Designing an antibody Fv against an XRE family transcriptional regulator

Target, a Bacillota XRE family regulator or possibly one domain of it: MKAEYKNLYEKFGLNVVYYRKRKKLTQLQLAELADIDRSHISAIELGNVGVSFDVIFKLCEVLDIKPKDLFDFRD

Starting antibody: VH: QVELVQSGAEVKKPGESLKISCKGSGYNFLYYYIGWVRQAPGKGLEWMGEIFPYPSDTEYSPSFQGQVTISADKSISTAYLQWSSLKASDTAMYYCARYIEFDEDTDYWGQGTLVTVSS VL: DIALTQPASVSGSPGQSITISCTGTSSDDVDFDDFSWYQQHPGKAPKLMIYEDSKRASGVSNRFSGSKSGNTASLTISGLQAEDEADYYCSSYVKEVNLWVFGGGTKLTVL

The two are predicted to dock like this:
């Protein structure tokens, strides 16, 4: 993950937080449903790690959203 | 250090408007719900509603829907509770609270704002 | 309708254990999960004691314990002390209707 993109990773992470909380899921519950480590969910949400397409698609399945929703960066 | 600081006590007359505030500091304001809780004198706690500041998504208890407005200004990390026309029955202590998250082991509450509406 | 029911008051002597109950009821078949317990002394904001049914909040004595069976949560305070005298509120989230609910509160007297 390049430092120059940190702000974009943070905005992506905020969208994950928003849709997780809209489903009233804890980070642990999302991690279990997505078969991803709890700490990895936390790092994604905080914008501290890059995210593979496989993880993006799995998150979209669990959260019942489309990939475009995770990239809708609101200012 | 996480802190929620509420605006000062208010003494109002029926029919007046009011907006009280809850300023968060020491954390990323956009990542957390802020809830509002009412406590009438000598009574219990009542959940009024909540806001997720990004993208300013609100929920209200059915008991308070249409009675108050919950909002936030993310540029100053502040949530608001607002009445357009106060009633004597709005006399109460009002708390804001930041909800607990997965890895945390406590929530955080503001000190409360006492609103007195004289009849 | 949806409610959390607590006894209005409980009392105990110093050193005793007491239990405060909190029962969820509704006309619809909903689940009450993620029970929390709050302590409130006069003139103070509520303080979180127990969350996620049984986890103690930061800085809370192990004299406080929480449990859940079905839609009933219990707060047990062992080794009662004078400073435990306060109002106690349970809360729960009902996801079927996106509603946080508080119980009516229980006044604990230590005599």
């Amino acid at each position: 993950m390049k430092a120059e993109y940190k702000n974009l990773y943070e905005k992506f992470g905020l969208n994950v937080v928003y849709y997780r909380k809209r489903k009233k899921l804890t980070q642990l519950q999302l991690a279990e449903l997505a078969d991803i480590d709890r700490s990895h969910i936390s790092a994604i949400e905080l914008g501290n790690v890059g995210v593979s397409f496989d993880v993006i698609f799995k998150l979209c399945e669990v959260l019942d959203i489309k990939p475009k929703d995770l990239f809708d960066f609101r200012d | 250090q996480v802190e929620l600081v509420q605006s000062g006590a208010e003494v109002k007359k029926p029919g007046e408007s009011l907006k009280i505030s809850c300023k968060g500091s020491g954390y990323n304001f956009l990542y957390y719900y802020i809830g509002w809780v009412r406590q009438a004198p000598g009574k219990g706690l009542e959940w009024m509603g909540e806001i997720f500041p990004y993208p300013s998504d609100t929920e209200y208890s059915p008991s308070f829907q249409g009675q108050v407005t919950i909002s936030a200004d993310k540029s100053i990390s502040t949530a608001y509770l607002q009445w357009s026309s106060l009633k004597a029955s709005d006399t109460a202590m009002y708390y804001c609270a930041r909800y607990i998250e997965f890895d945390e082991d406590t929530d955080y509450w503001g000190q409360g704002t006492l609103v007195t509406v004289s009849s | 309708d949806i409610a959390l029911t607590q006894p209005a008051s409980v009392s105990g002597s110093p050193g005793q254990s007491i239990t405060i109950s909190c029962t969820g009821t509704s006309s619809d078949d909903v689940d009450f999960d993620d029970f929390s317990w709050y302590q409130q002394h006069p003139g103070k904001a509520p303080k979180l004691m127990i969350y996620e049914d049984s986890k103690r909040a930061s800085g809370v004595s192990n004299r406080f314990s929480g449990s859940k069976s079905g839609n009933t949560a219990s707060l047990t305070i062992s080794g009662l002390q004078a400073e435990d005298e306060a109002d106690y509120y349970c809360s729960s989230y009902v996801k079927e209707v996106n509603l946080w609910v508080f119980g009516g509160g229980t006044k604990l007297t230590v005599l």

The site is mostly helical. Heavy Leu30, Tyr31, Phe52, Tyr54, Pro55 and Asp57 cover a patch around target Leu14, Val17 and Tyr18. Nearby, heavy Tyr33 rests on target Lys21, and heavy Glu101 forms salt bridges with target Arg20 and Lys21.

Antibody residues are labelled heavy or light, and residues with neither label belong to the target. Numbering runs sequentially along each chain. All structures and binding outcomes here are computed predictions, not laboratory measurements. Each mutant is compared with the parent sequence, the best design up to that point.

1. Heavy Phe102, in CDR-H3, only grazes target Gln27 and Arg38. What does heavy Phe102→Asp do?

Result: The mutant ranks about the same and is not kept. Aspartate packs against Thr26 and hydrogen bonds to the backbone of Gln27 and Leu28, but heavy Glu101 loses its salt bridge with Arg20. Gain and loss may cancel.

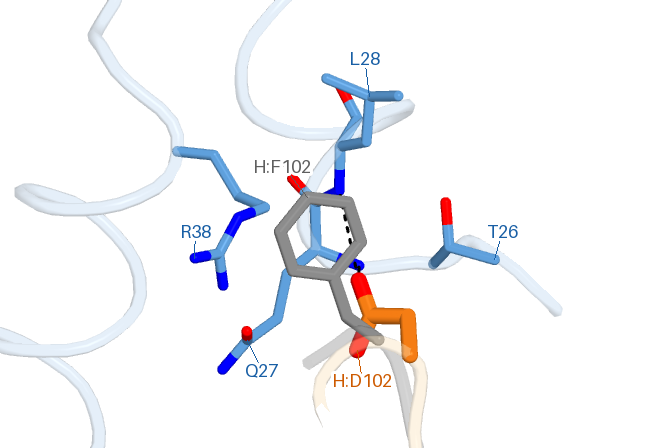
Heavy Phe102→Asp, with the old side chain gray, the new one orange, and target Thr26, Gln27, Leu28 and Arg38 blue. These views use one predicted model apiece and draw its polar contacts as dashes; the text counts only contacts that most of the models share.

2. Heavy Tyr54, in CDR-H2, lies against target Leu14 and Arg74 and hydrogen bonds to Asn15 and the Arg74 backbone. How does heavy Tyr54→Met fare alongside heavy Phe102→Asn?

Result: It ranks far lower and is dropped. The model cannot place this antibody reliably, so its contacts are unknown. Flexible methionine may be a poor substitute for a flat ring, though either replacement could be responsible.

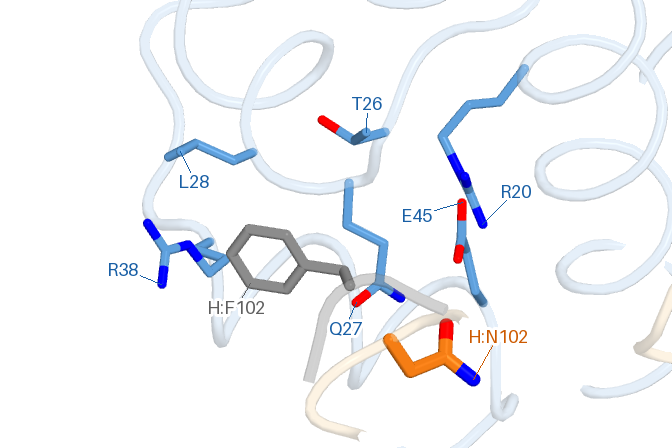
Heavy Phe102→Asn, laid onto the parent pose, near target Arg20, Thr26, Gln27 and Arg38.

3. Heavy Phe102 and Asp103 lightly touch target Gln27 and Arg38, the aspartate also reaching Ser42. What follows from heavy Phe102→Trp with heavy Asp103→Asn?

Result: Binding is less likely, by the model, and the parent sequence stays. No dependable pose emerges. Adding bulk while removing a negative charge near Arg38 may be unfavorable.

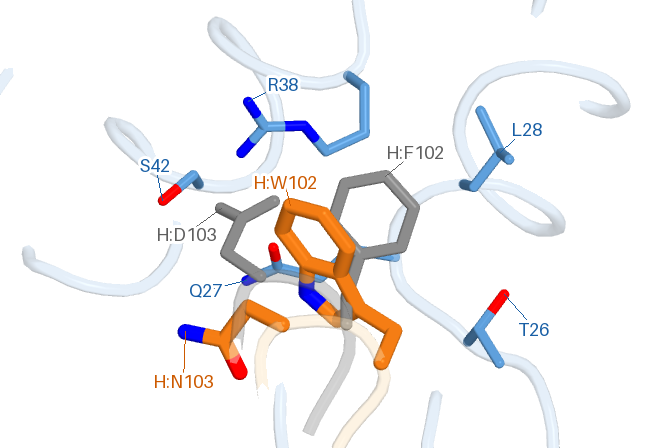
Heavy Phe102→Trp and Asp103→Asn beside target Thr26, Gln27, Arg38 and Ser42.

4. Heavy Tyr31, in CDR-H1, covers target Leu14, Val17 and Leu46 and hydrogen bonds to the Glu45 backbone. Heavy Pro55 and Asp57 rest on Tyr18. What happens with heavy Tyr31→Gln, Pro55→Arg and Asp57→Ser?

Result: The ranking hardly moves, and nothing is carried forward. Glutamine retains only Leu14, while serine and arginine both contact Tyr18. Arginine also pairs with Asp72 and hydrogen bonds to Asn15, whose bond to heavy Tyr54 disappears. Reduced packing and the like charge of nearby Arg74 may offset the gains.

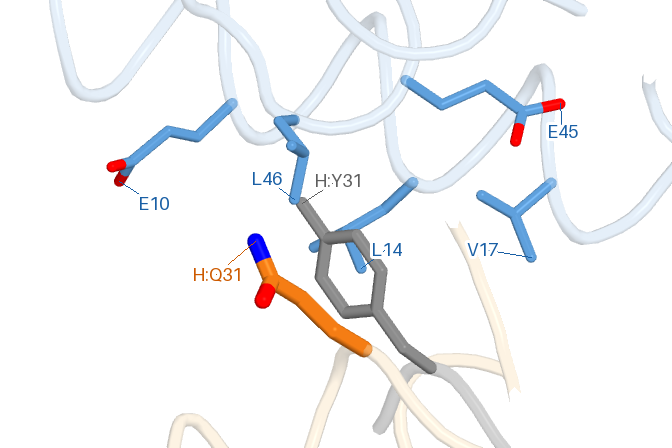
Heavy Tyr31→Gln among target Leu14, Val17, Glu45 and Leu46.

5. With heavy Tyr31 still on the target's Leu14 patch and heavy Pro55 on Tyr18, what comes of heavy Tyr31→Ile and Pro55→Asp?

Result: The mutant is far less likely to bind, by the model, and is discarded. Without a trustworthy pose, contacts cannot explain the drop or separate the replacements.

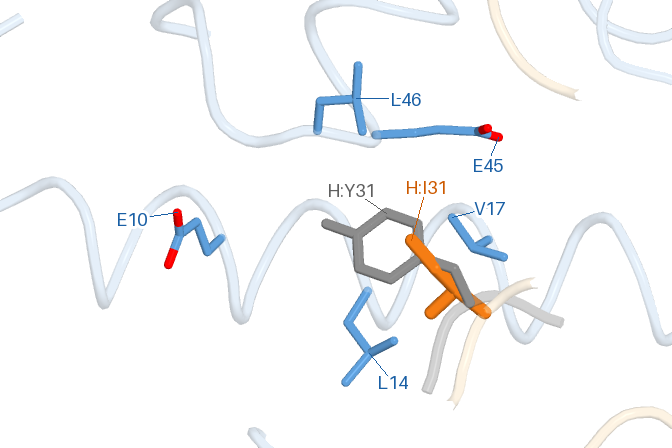
Heavy Tyr31→Ile with target Leu14, Val17, Glu45 and Leu46.

6. Heavy Tyr33 contacts target Lys21, heavy Tyr54 sits by Leu14, Asn15 and Arg74, and light Tyr93 in CDR-L3 brushes Lys24. How do heavy Tyr33→Phe, heavy Tyr54→Trp and light Tyr93→Leu fare?

Result: The modelled interaction is essentially unchanged, so the parent sequence remains. Phenylalanine keeps Lys21, and both the leucine and light Lys95 pack against Lys24. Tryptophan covers Leu14, Asn15, Phe73 and Arg74 without tyrosine's hydrogen bonds, suggesting that aromatic packing can stand in for them.

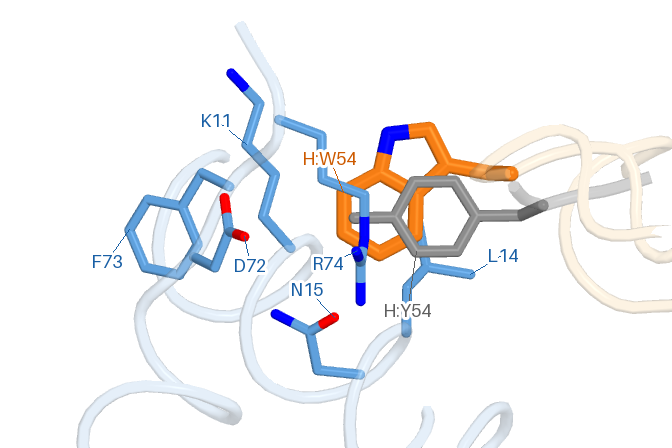
Heavy Tyr54→Trp beside target Leu14, Asn15, Phe73 and Arg74.

7. Heavy Tyr31 occupies the target's Leu14 patch, heavy Glu101 bridges Arg20 and Lys21, and heavy Phe102 skims Gln27 and Arg38. What do heavy Tyr31→Arg, Glu101→Asp and Phe102→Asp do together?

Result: The modelled interaction gets stronger, and this becomes the parent sequence. Heavy Arg31 keeps Leu14 and the Glu45 backbone bond, while its own backbone bonds to Lys21. Heavy Asp101 pairs with Lys21; heavy Asp102 pairs with Arg20, contacts Thr26 and bonds to the Gln27 backbone. Heavy Tyr54 loses its Asn15 bond. Giving Arg20 and Lys21 separate acidic partners may help, although heavy Asp102 alone brought no gain in mutant 1.

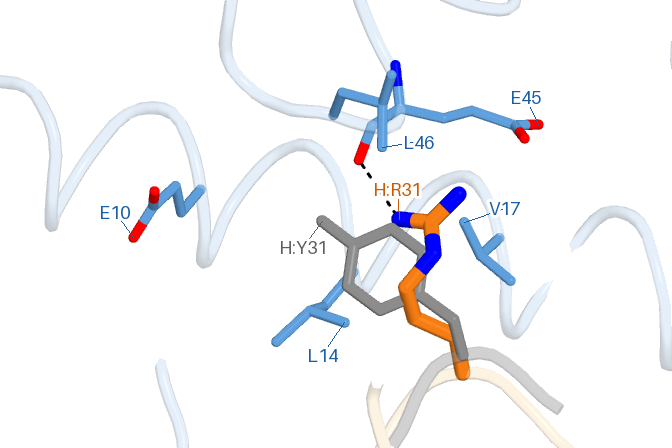
Heavy Tyr31→Arg near target Leu14, Val17, Glu45 and Leu46.

8. Heavy Tyr33 now grazes target Lys21 and Arg22, heavy Phe52 lies on Tyr18 and Lys21, and heavy Asp102 pairs with Arg20. What is the effect of heavy Tyr33→Asp, Phe52→Lys and Asp102→Trp?

Result: This mutant ranks far lower, has no reliable pose and is set aside. Plausibly, trading a ring for a positive charge beside Lys21 and removing Arg20's partner suit this basic surface poorly.

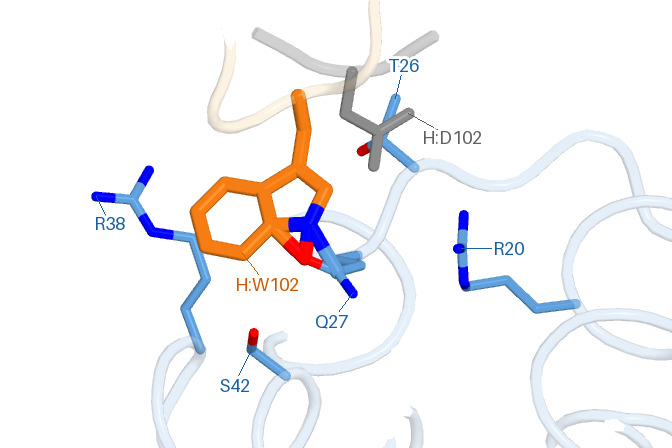
Heavy Asp102→Trp with target Arg20, Thr26, Gln27 and Arg38.

9. Heavy Tyr33 sits loosely by target Lys21 and Arg22, while heavy Tyr54 contacts Leu14 and Arg74 and bonds to the latter's backbone. What if heavy Tyr33→Phe and Tyr54→Phe remove their hydroxyls?

Result: The mutant ranks higher, and both replacements are kept. Heavy Phe33 packs against Lys21 and Arg22, and heavy Phe54 against Lys11, Leu14, Phe73 and Arg74. Heavy Glu50 and Asp57 gain salt bridges with Arg22, while heavy Phe52 leaves Lys21. The less polar rings may settle better against nonpolar surfaces, including lysine and arginine stems, but neither replacement is tested alone.

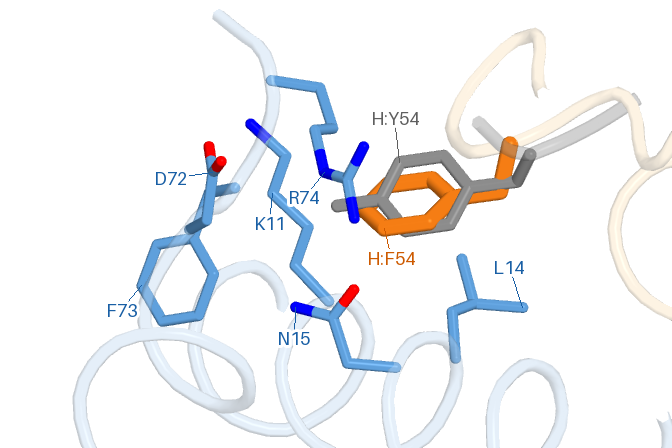
Heavy Tyr54→Phe among target Lys11, Leu14, Phe73 and Arg74.

10. Heavy Arg31 hydrogen bonds to the target's Glu45 backbone and, through its own backbone, to Lys21. What does heavy Arg31→Ser do?

Result: It ranks about level, and arginine stays. Serine keeps the Lys21 bond, which needs no particular side chain. The lost Glu45 bond apparently contributes little.

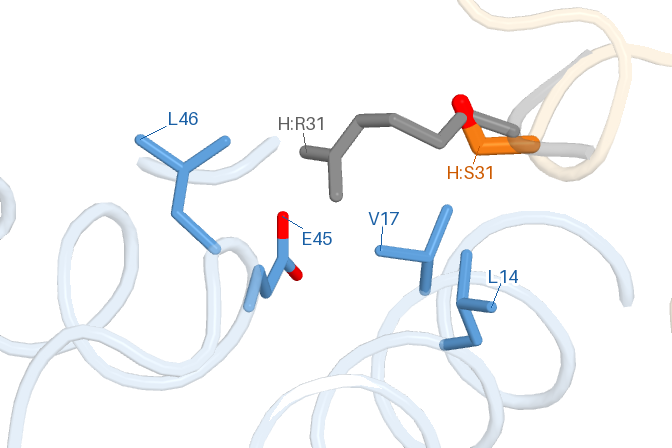
Heavy Arg31→Ser beside target Leu14, Val17, Glu45 and Leu46.

11. Heavy Phe33 rests on target Lys21 and Arg22, and heavy Pro55 on Tyr18 and Arg74. How do heavy Phe33→Gln and Pro55→Asp fare?

Result: The modelled interaction gets weaker, and neither is kept. The pose shifts, leaving glutamine just brushing Lys24. Aspartate bonds to Tyr18 and pairs with Arg22, but heavy Glu50 loses Arg22, and heavy Phe54 trades Lys11 and Phe73 for Tyr18. The new polar contacts seem not to repay the disturbed packing.

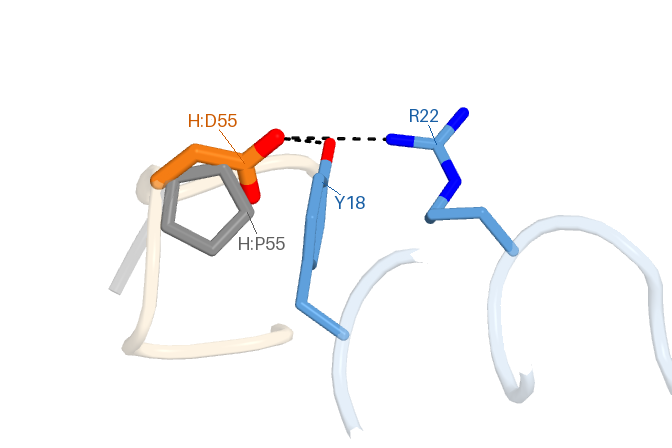
Heavy Pro55→Asp with target Tyr18 and Arg22, the parent antibody laid onto the mutant's pose.

12. Heavy Pro55 still touches target Tyr18 and Arg74. What happens with heavy Pro55→Asn alone?

Result: By the model, the mutant is more likely to bind, and it becomes the parent sequence. Asparagine keeps the same neighbors, while heavy Arg31 gains packing with Leu14 and heavy Phe33 with Tyr18. Releasing proline's backbone constraint may let the surrounding loops fit more closely.

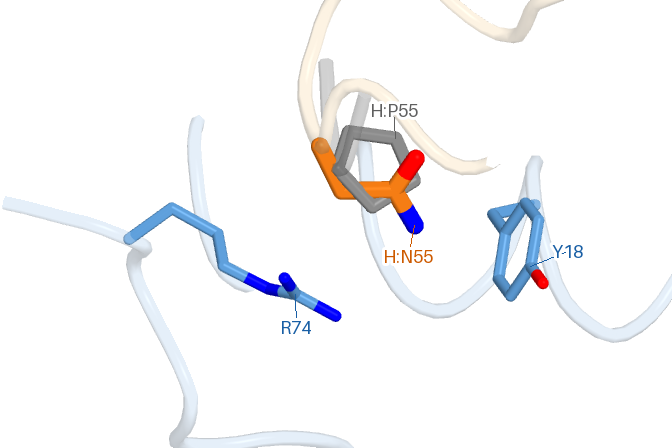
Heavy Pro55→Asn beside target Tyr18 and Arg74.

13. Heavy Thr58 scarcely reaches target Arg22, while heavy Asp102 engages Arg20, Thr26 and Gln27. What comes of heavy Thr58→Ser and Asp102→Glu?

Result: There is little change in rank, and the parent sequence stands. Serine remains peripheral. Glutamate preserves aspartate's contacts, packs against Gln27 and Arg38, and adds a salt bridge with Arg38. The cost of ordering a longer side chain may absorb that gain.

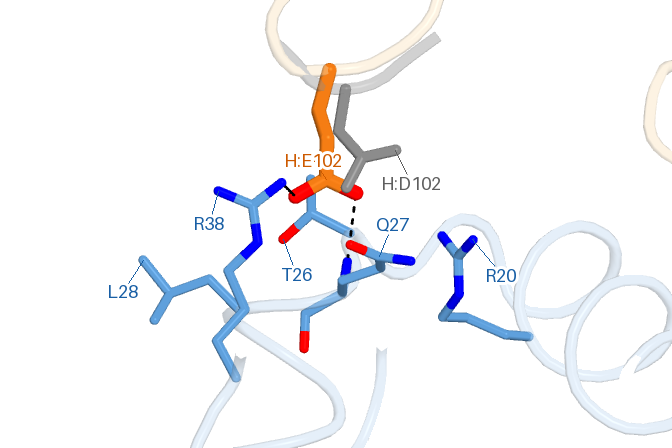
Heavy Asp102→Glu near target Arg20, Thr26, Gln27 and Arg38.

14. Heavy Phe33 contacts target Tyr18, Lys21 and Arg22, heavy Asp102 pairs with Arg20, and light Lys95 has no consistent partner. What do heavy Phe33→Tyr, heavy Asp102→Ala and light Lys95→Tyr do?

Result: The modelled interaction gets much weaker, and the mutant is dropped. Alanine retains only Thr26, and heavy Tyr33 and Glu50 lose Arg22. Light Tyr95 reaches Lys23 and Lys24, and heavy Asp101 picks up Arg20, but these gains apparently cannot cover the losses around Arg22 and Gln27.

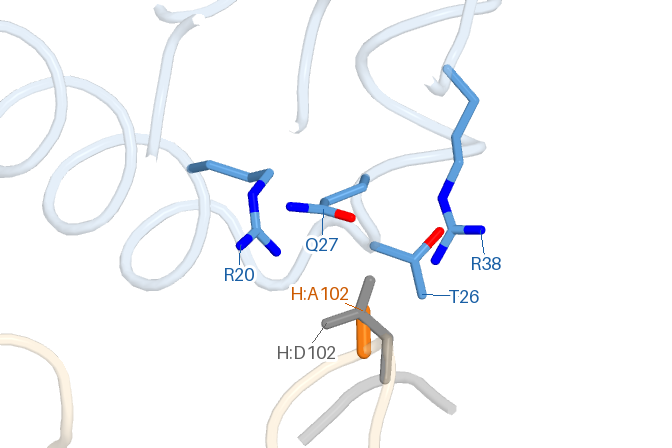
Heavy Asp102→Ala with target Arg20, Thr26, Gln27 and Arg38.

15. Heavy Arg31 touches target Leu14, Lys21 and Glu45, and heavy Glu50 in CDR-H2 pairs with Arg22. How do heavy Arg31→Leu and Glu50→Arg fare?

Result: The mutant ranks far lower and is not kept. Leucine packs against Leu14 and Val17 and preserves the backbone bond to Lys21. Heavy Arg50 only grazes Arg22, which also loses its bridge to heavy Asp57. Heavy Phe54 leaves Phe73, and heavy Asp102 leaves Thr26. Charge reversal beside Arg22 is the likelier cause, though it is not isolated.

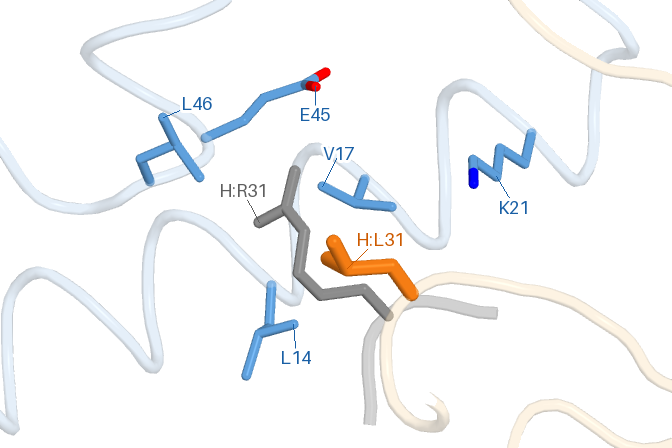
Heavy Arg31→Leu among target Leu14, Val17, Lys21 and Glu45.

16. Heavy Phe54 lies against target Lys11, Leu14 and Phe73. What is the effect of heavy Phe54→Gln?

Result: Binding becomes far less likely, by the model, so phenylalanine stays. Glutamine holds only Leu14. A flexible, polar amide probably cannot cover this largely hydrophobic surface as a ring does.

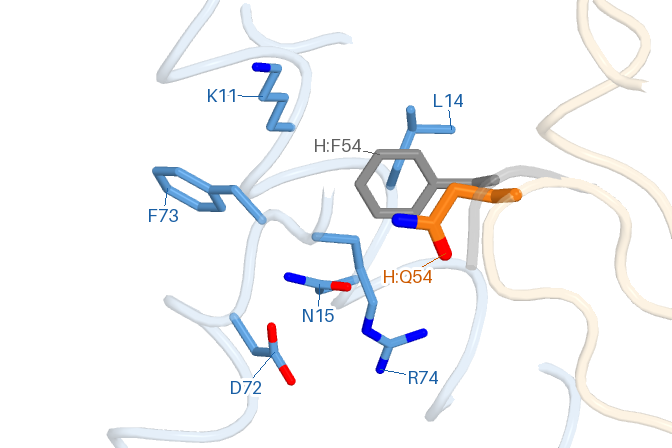
Heavy Phe54→Gln beside target Lys11, Leu14, Phe73 and Arg74.

17. Heavy Asp101 pairs with target Lys21, heavy Asp102 pairs with Arg20, and light Tyr93 rests on Lys24. What follows from heavy Asp101→Lys, heavy Asp102→Leu and light Tyr93→Asn?

Result: The mutant ranks far lower, leaving the parent sequence in place. Its pose is uncertain, but removing these acids and adding a lysine probably turns attraction to Arg20 and Lys21 into repulsion.

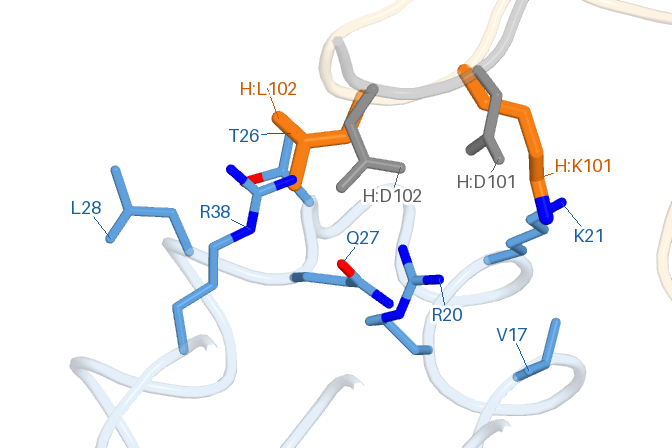
Heavy Asp101→Lys and Asp102→Leu, laid onto the parent pose, near target Arg20, Lys21, Thr26 and Gln27.

18. Heavy Leu30 and Arg31 pack against target Leu14, and heavy Glu59 skims Arg22. What happens with heavy Leu30→Met, Arg31→Thr and Glu59→Lys?

Result: The modelled interaction gets weaker, and none is kept. Methionine hardly reaches Leu14, while threonine keeps Leu14 and Lys21 but loses Glu45. Heavy Lys59 lies against Arg22, and heavy Lys74 gains a salt bridge with target Asp75. Looser packing and added positive charge beside Arg22 may outweigh that bridge.

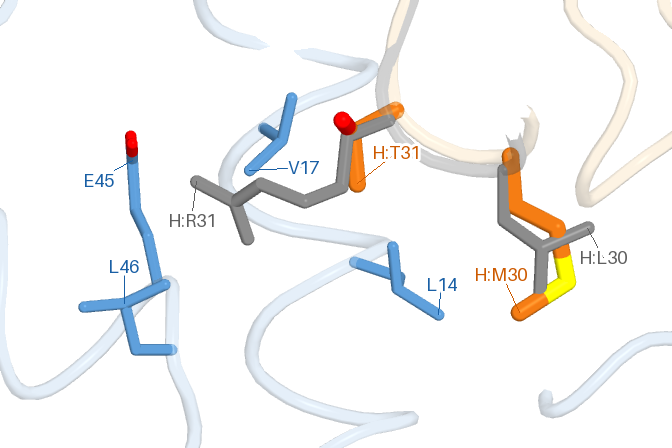
Heavy Leu30→Met and Arg31→Thr with target Leu14, Val17, Glu45 and Leu46.

The best design overall is mutant 12, carrying heavy Tyr31→Arg, Tyr33→Phe, Tyr54→Phe, Pro55→Asn, Glu101→Asp and Phe102→Asp. It ranks far higher than the starting antibody, and its interface is confidently predicted.

Final sequence: VH: QVELVQSGAEVKKPGESLKISCKGSGYNFLRYFIGWVRQAPGKGLEWMGEIFPFNSDTEYSPSFQGQVTISADKSISTAYLQWSSLKASDTAMYYCARYIDDDEDTDYWGQGTLVTVSS VL: DIALTQPASVSGSPGQSITISCTGTSSDDVDFDDFSWYQQHPGKAPKLMIYEDSKRASGVSNRFSGSKSGNTASLTISGLQAEDEADYYCSSYVKEVNLWVFGGGTKLTVL

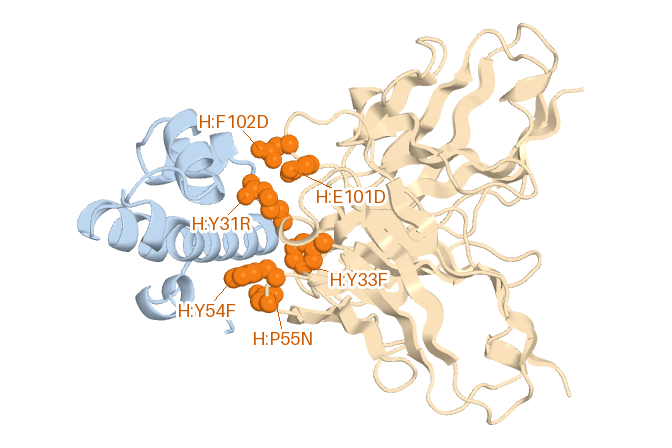
The final complex, with the target pale blue, the antibody pale orange, and side chains that differ from the start as orange spheres.

Against this target, the predictions favor aromatic packing flanked by acids, nearly all from the heavy chain. The clearest preference is a ring at heavy 54, with phenylalanine covering target Lys11, Leu14 and Phe73. Heavy Leu30, Phe33 and Phe52 extend the packing along the helix from Leu14 to Arg22, and light Tyr93 touches Lys24. Asparagine is favored over proline at heavy 55. Heavy 31 bonds to Lys21 through its backbone and accepts arginine or serine.

The target's basic residues are best met, in the model, by negative charge: heavy Glu50 and Asp57 for Arg22, heavy Asp101 for Lys21, aspartate or glutamate at heavy 102 for Arg20, and heavy Asp103 for Arg38. The predictions argue against giving up the ring at heavy 54. On evidence from combined replacements only, they also disfavor positive charge at heavy 50, 52, 59 or 101, aspartate at heavy 55, and losing the ring at heavy 33 or the acid at heavy 102.